# Minibinder mutations against a metallo-beta-lactamase domain-containing protein

The binder covered a patch of loops and one neighbouring helix on a metallo-beta-lactamase domain-containing protein from Pseudomonadota. Its beta strands lay across hydrophobic and polar loop residues and reached the aromatic and charged side chains of the helix.

Target sequence: MKFQQIRSATSIVHFGGKRFLIDPMLADQGTYPDVPETTSTGRGNPDCDLPCPINSLFDVDAVIVTHLHFDHFDAVAAEVLPKTLTVFSQSEEEAQILRGMGFIDVRLLTADGTEFDGVNLHRTDCDHGSTNLVTLEGYKEGGYSEKASGVVFESAAEPESFYLAGDTIYCQSVVTAVEKFKPGIIAVNAAGAQYPLGHLIIMNQYDVRALMHRFPTLKVIATHVEGVSHATVDRPMLRAFAKVNHLDLLSVPNDGEVLEF

Starting binder: MKEYLYEIKQGDKFAILNIREYDENDTFIFSVYSKDVEKFKKLYELEGDSSLEDVEKALKDLGISEKLIEKVMKDLENGVENSIFEV

The two are predicted to dock like this:
């Protein structure tokens, strides 16, 4: 398999001979305001440009939208992506929103699995800091789902399964998914975003260390790093932390970098 | 991982204590944030053993009152995940 870091949560996954565009936020730098009541620095979102021409991201077999937050599927993605692309959604509610945007082939991710041309996609549970009522109300008012999902990829054409953890903290749902599917590789959203009141909503360096201590043979990709202004963890911090803690199986790709496994 | 989130009002300041406990390496991460209108700033972060004594010591080093520390430690020992403290 290959993992290409694009920007923030946006990536391209090559798995089982198929290419998946993950969580497309395709707007120019600073298009969206900062998320209120966060550790944001006032730069707006996204806080960097795409590392490649936007149209180079359309040459894919399917799109996966783990959940409908602006940094995982934005208005630019809704406008510019070909409407004939297959789009995978975490729920019927979000699938109907995507169909309302004009996508004609919207399919559901399920825990039991959804097949796509020899690739099985299993939806997994997340803890996206859902205990924070203020966050839940703000997401609901913005038309976003309260729910976030991960995805496990399986194929007979691949020697190992791949686990895209999505917007989750380190929690029992992640442990359960790793124990069940026994992936060789996990991608984790590791920017340490906090909202509101300093509550962690995705993994930070300490969550990543705990994951790697529990699963010492698991290869880990840190993604969703450096792309939103409310992040508290950057690539230099993760790389320094990995050296000090001997996290030798942690990869921290730059935007545009391709990792081969 | 277990997470505890405590709000502290001390005079004119508002602070957040975030405590994350990790069984995998018997550690906790204790973080203090100040709130300014619409933003949080991390003032302090401590990695310690998963021992309540390390949390208590960190609170004392921050100058938090003995009475407030006693209340915080009681809630933490009882597994209360969220609390508000006013001084």
């Amino acid at each position: 398999m290959k993992f290409q870091q694009i920007r923030s949560a946006t990536s391209i996954v090559h798995f089982g001979g198929k290419r998946f565009l993950i969580d497309p936020m395709l707007a120019d730098q600073g298009t969206y305001p900062d998320v209120p009541e966060t550790t944001s620095t006032g730069r707006g979102n996204p806080d960097c440009d795409l590392p490649c021409p936007i149209n180079s991201l359309f040459d894919v077999d399917a799109v996966i939208v783990t959940h409908l937050h602006f940094d995982h599927f934005d208005a630019v993605a809704a406008e510019v992506l070909p409407k004939t692309l297959t789009v995978f959604s975490q729920s019927e509610e979000e699938a109907q929103i995507l169909r309302g945007m004009g996508f004609i082939d919207v399919r559901l991710l399920t825990a039991d699995g959804t097949e796509f041309d020899g690739v099985n996609l299993h939806r997994t549970d997340c803890d996206h800091g859902s205990t924070n009522l203020v966050t839940l109300e703000g997401y609901k008012e913005g038309g976003y789902s309260e729910k976030a999902s991960g995805v496990v990829f399986e194929s007979a054409a691949e020697p190992e399964s791949f686990y895209l953890a999505g917007d989750t903290i380190y929690c029992q749902s992640v442990v359960t998914a790793v124990e069940k599917f026994k992936p060789g590789i996990i991608a984790v959203n590791a920017a340490g975003a906090q909202y509101p009141l300093g509550h962690l909503i995705i993994m930070n360096q300490y969550d990543v260390r705990a994951l790697m201590h529990r699963f010492p043979t698991l290869k880990v990709i840190a993604t969703h790093v450096e792309g939103v202004s409310h992040a508290t963890v950057d690539r230099p911090m993760l790389r320094a932390f990995a050296k000090v803690n001997h996290l030798d199986l942690l990869s921290v790709p730059n935007d545009g970098e391709v990792l081969e496994f | 991982m277990k997470e505890y989130l405590y709000e502290i009002k001390q005079g004119d300041k508002f602070a957040i204590l975030n405590i994350r406990e990790y069984d995998e390496n018997d550690t906790f991460i204790f973080s203090v944030y100040s709130k300014d209108v619409e933003k949080f700033k991390k003032l302090y972060e401590l990695e310690g053993d998963s021992s309540l004594e390390d949390v208590e010591k960190a609170l004392k080093d921050l100058g938090i009152s003995e009475k407030l520390i006693e209340k915080v430690m009681k809630d933490l020992e009882n597994g209360v995940e969220n609390s508000i403290f006013e001084v």

Every structure, and every gain, loss or tie described here, was computed rather than measured. All mutations were in the binder, and each mutant was built on and compared with the baseline, the best design up to that point.

## p.Ile16Asn, p.Tyr22Trp, p.Phe40Tyr, p.Glu47Lys

Binder Ile16 and Phe40 packed against target Leu197, with Phe40 also covering target residues 37–39. Binder Tyr22 hydrogen-bonded to target Asp207, and binder Glu47 formed a salt bridge with target Arg209.

The mutant was inferior by the score. The pose shifted, and Asn16 hydrogen-bonded to target His199, but Trp22 lost the Asp207 bond and Lys47 the salt bridge. Putting a positive charge near an arginine probably contributed.

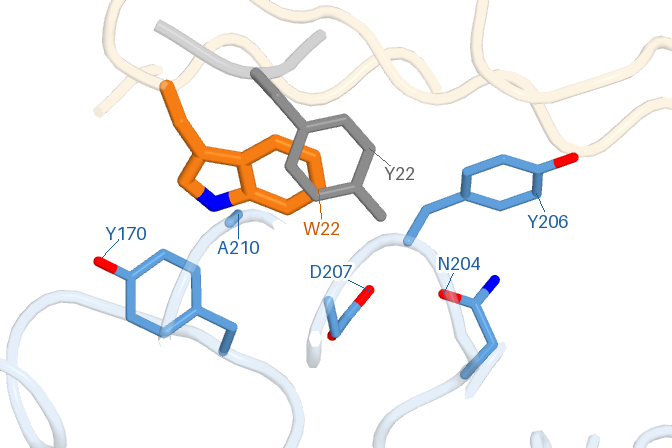
Close-up of p.Tyr22Trp near target Tyr170, Tyr206 and Asp207, with the old side chain gray, the new one orange and target residues blue. In every panel, a dashed line is a polar contact in that particular model; the text goes by what most predictions agree on, which may be fewer bonds.

## p.Ile29Asp, p.Lys35Arg, p.Phe40Tyr

On the binder's third strand, Ile29 rested on target Tyr206 and Lys35 had no steady partner. Binder Phe40 lay between target Thr38 and Leu197.

The modelled interaction became much weaker, with no reliable placement of the binder. A carboxylate may have been a poor substitute for hydrocarbon against the tyrosine ring.

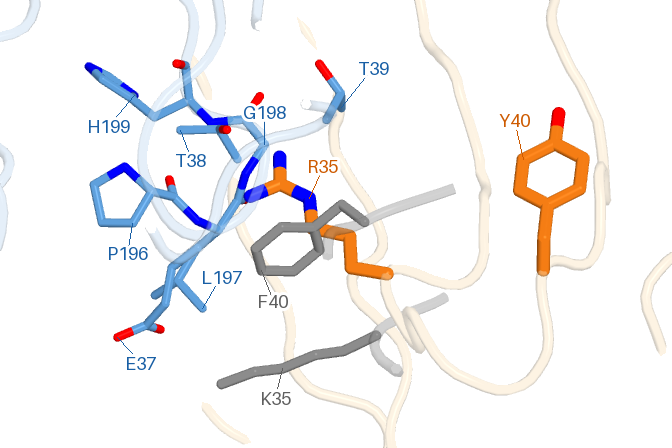
p.Phe40Tyr and p.Lys35Arg, overlaid on the baseline pose near target Glu37, Thr38 and Leu197.

## p.Glu24Ile, p.Tyr33Met, p.Glu45Leu

All three original side chains made hydrogen bonds: binder Glu24 to target Tyr170, Tyr33 to target Gln194 and Glu45 to target Tyr206. Glu24 also paired with target Arg214.

The score ranked this mutant below the baseline. In a shifted pose, Ile24 touched target His213 and Arg214, Met33 touched target Gly198, and Leu45 had no stable contact. Removing three polar groups together was the likely cost.

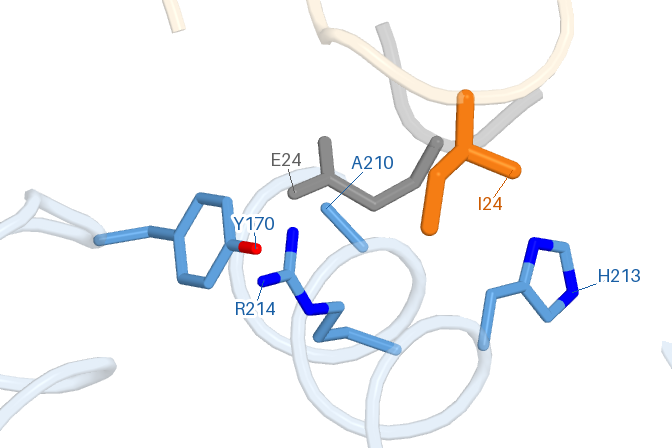
p.Glu24Ile beside target Tyr170, His213 and Arg214.

## p.Glu24Leu, p.Phe40Tyr, p.Glu47Asp

Binder Glu24 and Glu47 formed salt bridges with target Arg214 and Arg209, respectively, while binder Phe40 packed on target Leu197 and residues 37–39.

The modelled interaction was essentially unchanged, and the baseline was retained. Leu24 packed against target His213 and Arg214, Tyr40 kept most of the ring's contacts, and Asp47 preserved the Arg209 bridge. The Glu24 bridge thus appeared dispensable in this combination.

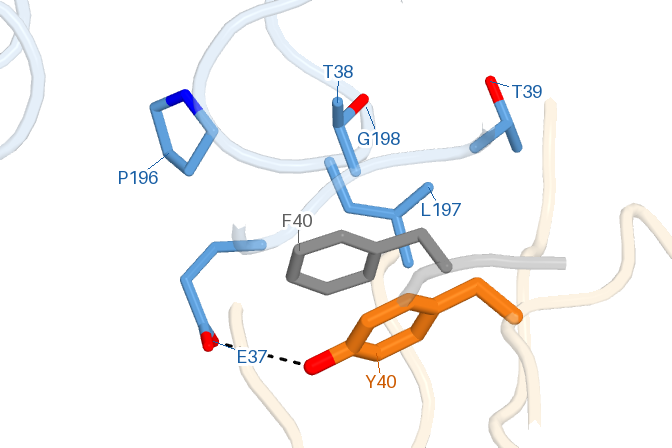
p.Phe40Tyr among target Glu37, Thr38 and Leu197.

## p.Asn18Leu, p.Tyr22Phe, p.Glu24Leu, p.Asn25Gln

Binder Asn18 grazed target Gly198. Binder Tyr22, Glu24 and Asn25 lined the target helix at Asp207, Arg214 and His213, respectively.

This combination was far inferior by the score, and its position was uncertain. Since Leu24 had been tolerated earlier, suspicion fell on the other mutations, particularly the loss of the Tyr22 hydroxyl that bonded to Asp207.

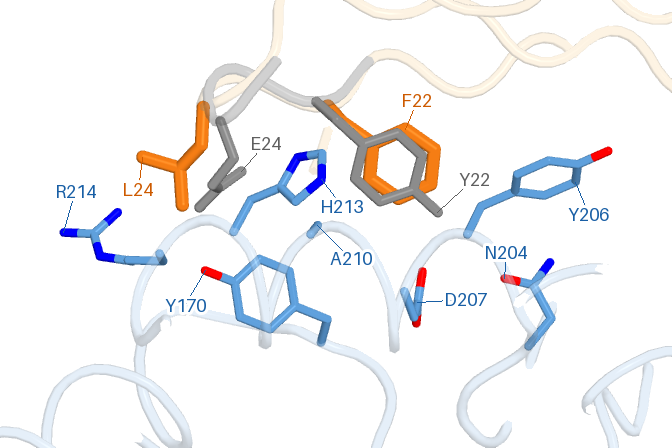
p.Tyr22Phe and p.Glu24Leu, overlaid on the baseline pose near target Tyr170, Asp207 and Arg214.

## p.Arg20Phe, p.Tyr33Ile, p.Glu45Met

Binder Arg20, on the second strand, leaned on target Leu200. Binder Tyr33 and Glu45 hydrogen-bonded to target Gln194 and Tyr206.

The modelled interaction weakened sharply, leaving no dependable pose. None of the replacements could make comparable hydrogen bonds, suggesting that hydrophobic bulk alone did not suit this partly polar surface.

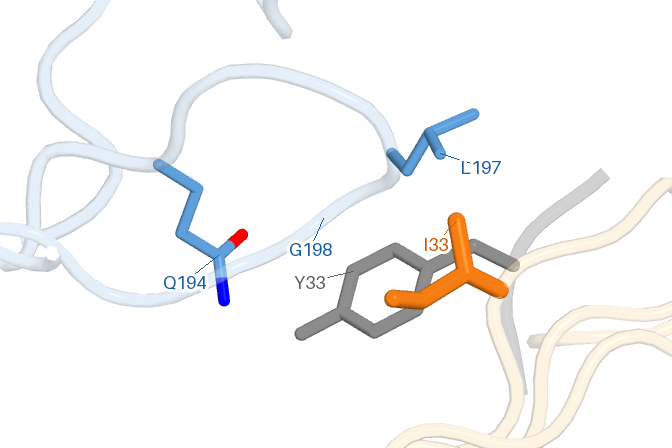
p.Tyr33Ile, overlaid on the baseline pose near target Gln194, Leu197 and Gly198.

## p.Arg20Lys, p.Tyr33Ile, p.Glu47Asn, p.Leu76Ile

Binder Arg20, Tyr33 and Glu47 contacted target Leu200, Gln194 and Arg209, respectively. Leu76, in the binder's second helix, had no steady contact.

By the score, the mutant was inferior, and it could not be placed with confidence. Lysine preserved the charge at position 20, but losing the Tyr33 hydroxyl and the Glu47 charge may have removed two anchors.

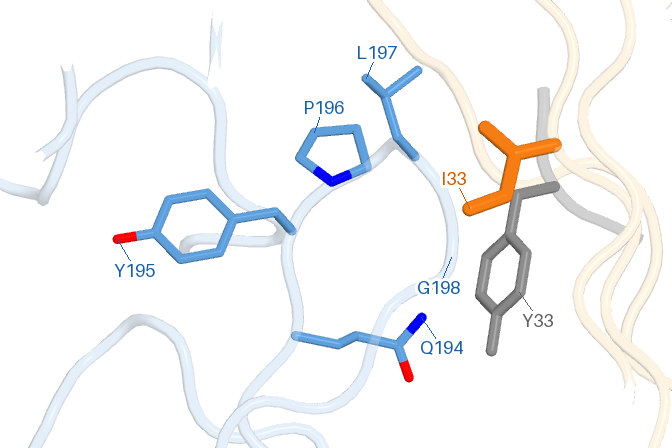
p.Tyr33Ile near target Gln194, Pro196 and Leu197.

## p.Glu3Lys, p.Tyr22Glu, p.Ile29Leu

Binder Glu3 brushed target His199 and Leu200. Binder Tyr22 and Ile29 both packed on target Tyr206, and Tyr22 bonded to target Asp207.

A much weaker modelled interaction resulted, without a trustworthy pose. Glutamate at position 22 would remove the ring and bring a like charge toward Asp207, a plausible double penalty.

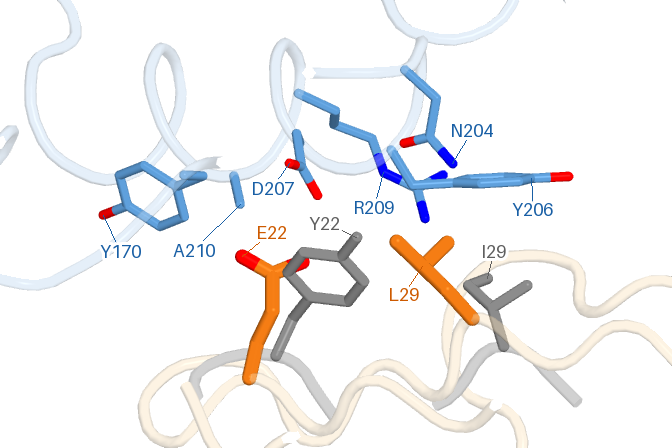
p.Tyr22Glu and p.Ile29Leu, overlaid on the baseline pose near target Tyr206, Asp207 and Ala210.

## p.Arg20Leu, p.Phe40Asp, p.Glu47Gln

Binder Arg20 touched target Leu200, binder Phe40 bridged target Leu197 and residues 37–39, and binder Glu47 paired with target Arg209.

The mutant scored far below the baseline and had no well-defined placement. Asp40 would replace a broad ring with a small acid near target Glu37, while neutral Gln47 could not form a salt bridge.

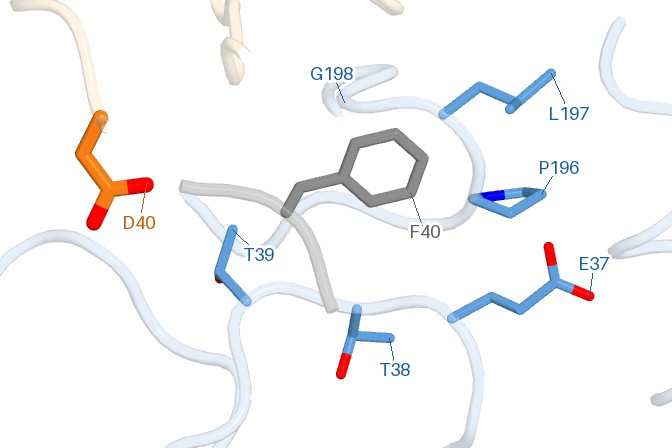
p.Phe40Asp, overlaid on the baseline pose near target Glu37, Thr38 and Leu197.

## p.Leu5Met, p.Arg20Ile, p.Lys39Glu

Binder Leu5 and Arg20 packed on adjacent target residues, His199 and Leu200. Binder Lys39 only skimmed target Gly42.

Again the modelled interaction was much weaker and the pose unresolved. Isoleucine may have lacked the reach or charge of Arg20, though the original contacts offered little explanation for so large a drop.

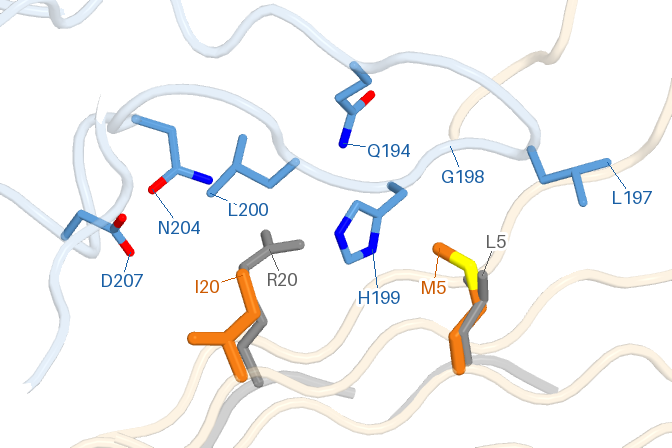
p.Leu5Met and p.Arg20Ile, overlaid on the baseline pose near target His199, Leu200 and Asp207.

## p.Met1Ile, p.Glu3Asp, p.Glu38Val, p.Glu47Ala

Binder Met1 lightly touched target Ile169 and Tyr170, and binder Glu3 grazed target His199 and Leu200. Binder Glu38 had no steady partner, whereas Glu47 paired with target Arg209.

The result was inferior by the score. Ile1 gained packing on target Tyr170 and Cys171, but binder Glu24 lost its hold on Tyr170, and Ala47 merely touched target Tyr206. The missing polar contacts probably outweighed the new packing.

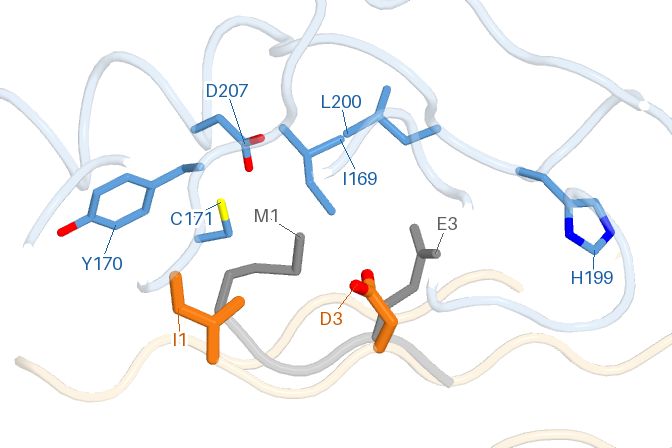
p.Met1Ile and p.Glu3Asp near target Ile169, Tyr170 and Cys171.

## p.Glu3Leu, p.Tyr22Phe, p.Lys39Leu, p.Glu45Leu

Binder Glu3 and Lys39 made only glancing contacts. Binder Tyr22 and Glu45 hydrogen-bonded to target Asp207 and Tyr206.

The modelled interaction fell off steeply, and no convincing pose emerged. Phenylalanine and leucine could make neither bond to the helix, which was a likely cause.

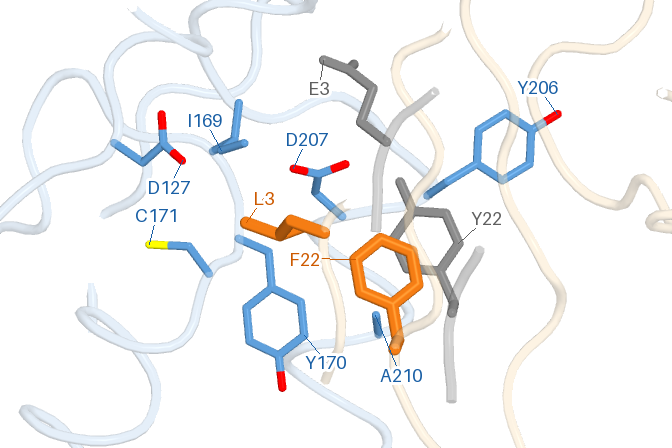
p.Tyr22Phe and p.Glu3Leu near target Tyr170, Tyr206 and Asp207.

## p.Glu3Gln, p.Leu5Thr, p.Glu38Asn

On the binder's first strand, Glu3 brushed target His199 and Leu200, and Leu5 packed on His199. Binder Glu38 made no lasting contact.

This mutant was superior by the score, and all three mutations entered the baseline. The pose shifted, with Gln3 hydrogen-bonding to the Leu200 backbone and Thr5 to His199; Asn38 remained unengaged. Neutral polar side chains apparently suited this loop, offering both packing and hydrogen bonds.

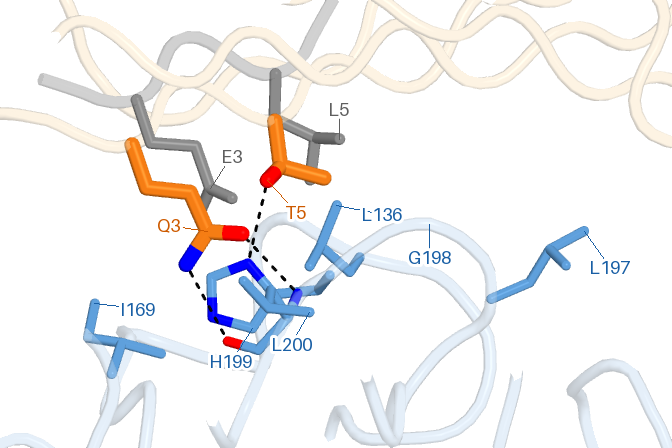
p.Glu3Gln and p.Leu5Thr beside target Leu197, His199 and Leu200.

## p.Glu7Ala, p.Phe14Leu, p.Leu46Gly

Binder Glu7 sat close to the like-charged target Glu137. Binder Phe14 and Leu46 had no steady target contacts.

The modelled interaction grew stronger, and this mutant became the baseline. Ala7 packed on target Leu136 and Leu14 on target Tyr139, while Gly46 made no stable contact. Relief of charge repulsion, together with the new hydrophobic packing, was the likely explanation.

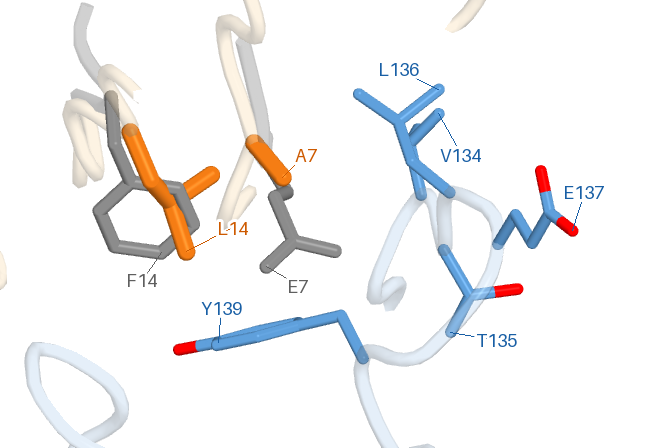
p.Glu7Ala and p.Phe14Leu near target Leu136, Glu137 and Tyr139.

## p.Ile16Ala, p.Asn25Asp, p.Ile29Val, p.Lys39Arg

Binder Ile16 and Ile29 packed on target Leu197 and Tyr206. Binder Asn25 now hydrogen-bonded to target His213, and binder Lys39 had no regular partner.

The score judged the mutant superior, so all four mutations were carried forward. Asp25 kept the His213 bond and added a salt bridge to target Arg209, while Arg39 bonded to the backbone of target Ser40. Val29 stayed on Tyr206. Ala16 touched target Pro196, perhaps making room for binder Thr5 to reach Leu197. No single mutation could be credited.

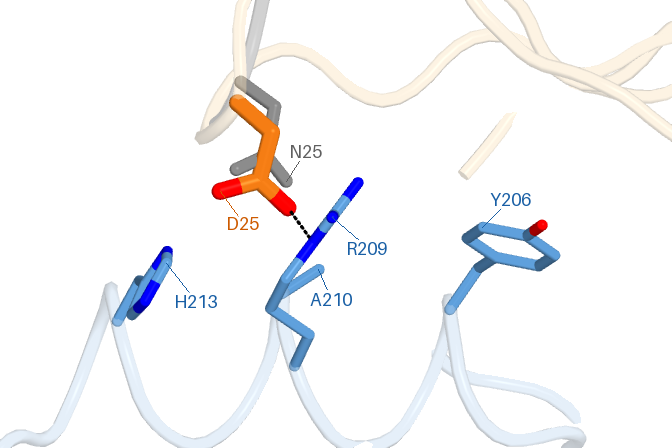
p.Asn25Asp beside target Arg209 and His213.

## p.Ala16Val, p.Lys35Arg, p.Glu45Gln, p.Ser83Gln

Binder Ala16 touched target Pro196, and binder Lys35 now paired with target Glu37. Binder Glu45 bonded to target Gln205 and packed on Tyr206, while binder Ser83 grazed target Val134.

The modelled interaction was markedly weaker. Arg35 kept the salt bridge, but Gln45 lost its hydrogen bond and Gln83 had no steady contact. Val16 moved onto target Leu197, and binder Met1 lost its backbone bond to target Tyr170. Extra bulk at position 16 may have disturbed the fit.

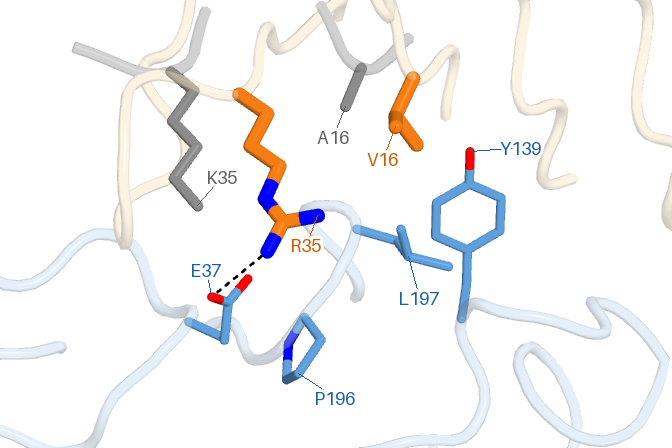
p.Lys35Arg and p.Ala16Val near target Glu37, Pro196 and Leu197.

## p.Ala7Glu, p.Arg20Pro, p.Glu24Asp, p.Asp25Glu

Binder Ala7 packed on target Val134 and Leu136, and binder Arg20 on target Leu200. Binder Glu24 and Asp25 paired with target Arg214 and Arg209.

The mutant proved far inferior by the score. The pose shifted, and none of the four new residues held a steady contact. Glu7 restored an unfavorable charge, proline probably disrupted the second strand, and the exchanged acids may have had unsuitable lengths.

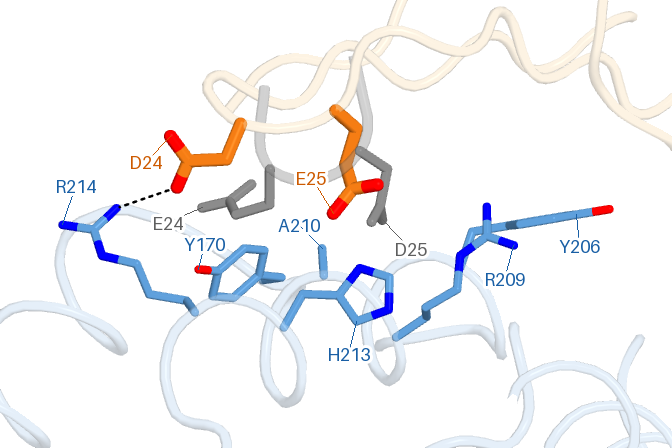
p.Glu24Asp and p.Asp25Glu near target Arg209, His213 and Arg214.

## The resulting design and the target's preferences

The best design combined p.Glu3Gln, p.Leu5Thr, p.Glu7Ala, p.Phe14Leu, p.Ile16Ala, p.Asn25Asp, p.Ile29Val, p.Glu38Asn, p.Lys39Arg and p.Leu46Gly. It was far superior to the start by the score, with a confidently predicted interface.

Final binder: MKQYTYAIKQGDKLAALNIREYDEDDTFVFSVYSKDVNRFKKLYEGEGDSSLEDVEKALKDLGISEKLIEKVMKDLENGVENSIFEV

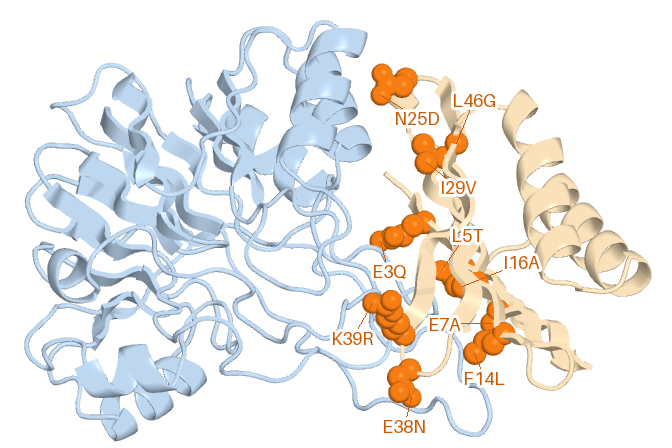
The whole final complex, with the target pale blue, the binder pale orange and side chains differing from the start as orange spheres.

Because mutations always came in groups, preferences at individual positions remained inferences. Along the target helix, the predictions favored binder Tyr22 for its ring and its bond to Asp207, Glu45 against Gln205 and Tyr206, and compact Val29 on Tyr206. Acids at binder positions 25 and 47 complemented target Arg209. Binder position 24 was more permissive, accepting leucine in one combination.

Against target residues 194–200, the predictions favored neutral polar side chains at binder positions 3 and 5, a small residue at 16, and retention of Arg20, Tyr33 and an aromatic ring at 40. Binder Ala7 and Leu14 suited the hydrophobic patch around target Leu136, while binder Lys35 and Arg39 engaged target Glu37 and Ser40.

The predictions argued against acids facing target Glu37, Glu137 or Asp207, removing the negative charge at binder position 47, and replacing the hydrogen-bonding groups at binder positions 22, 33 and 45 with hydrophobic ones.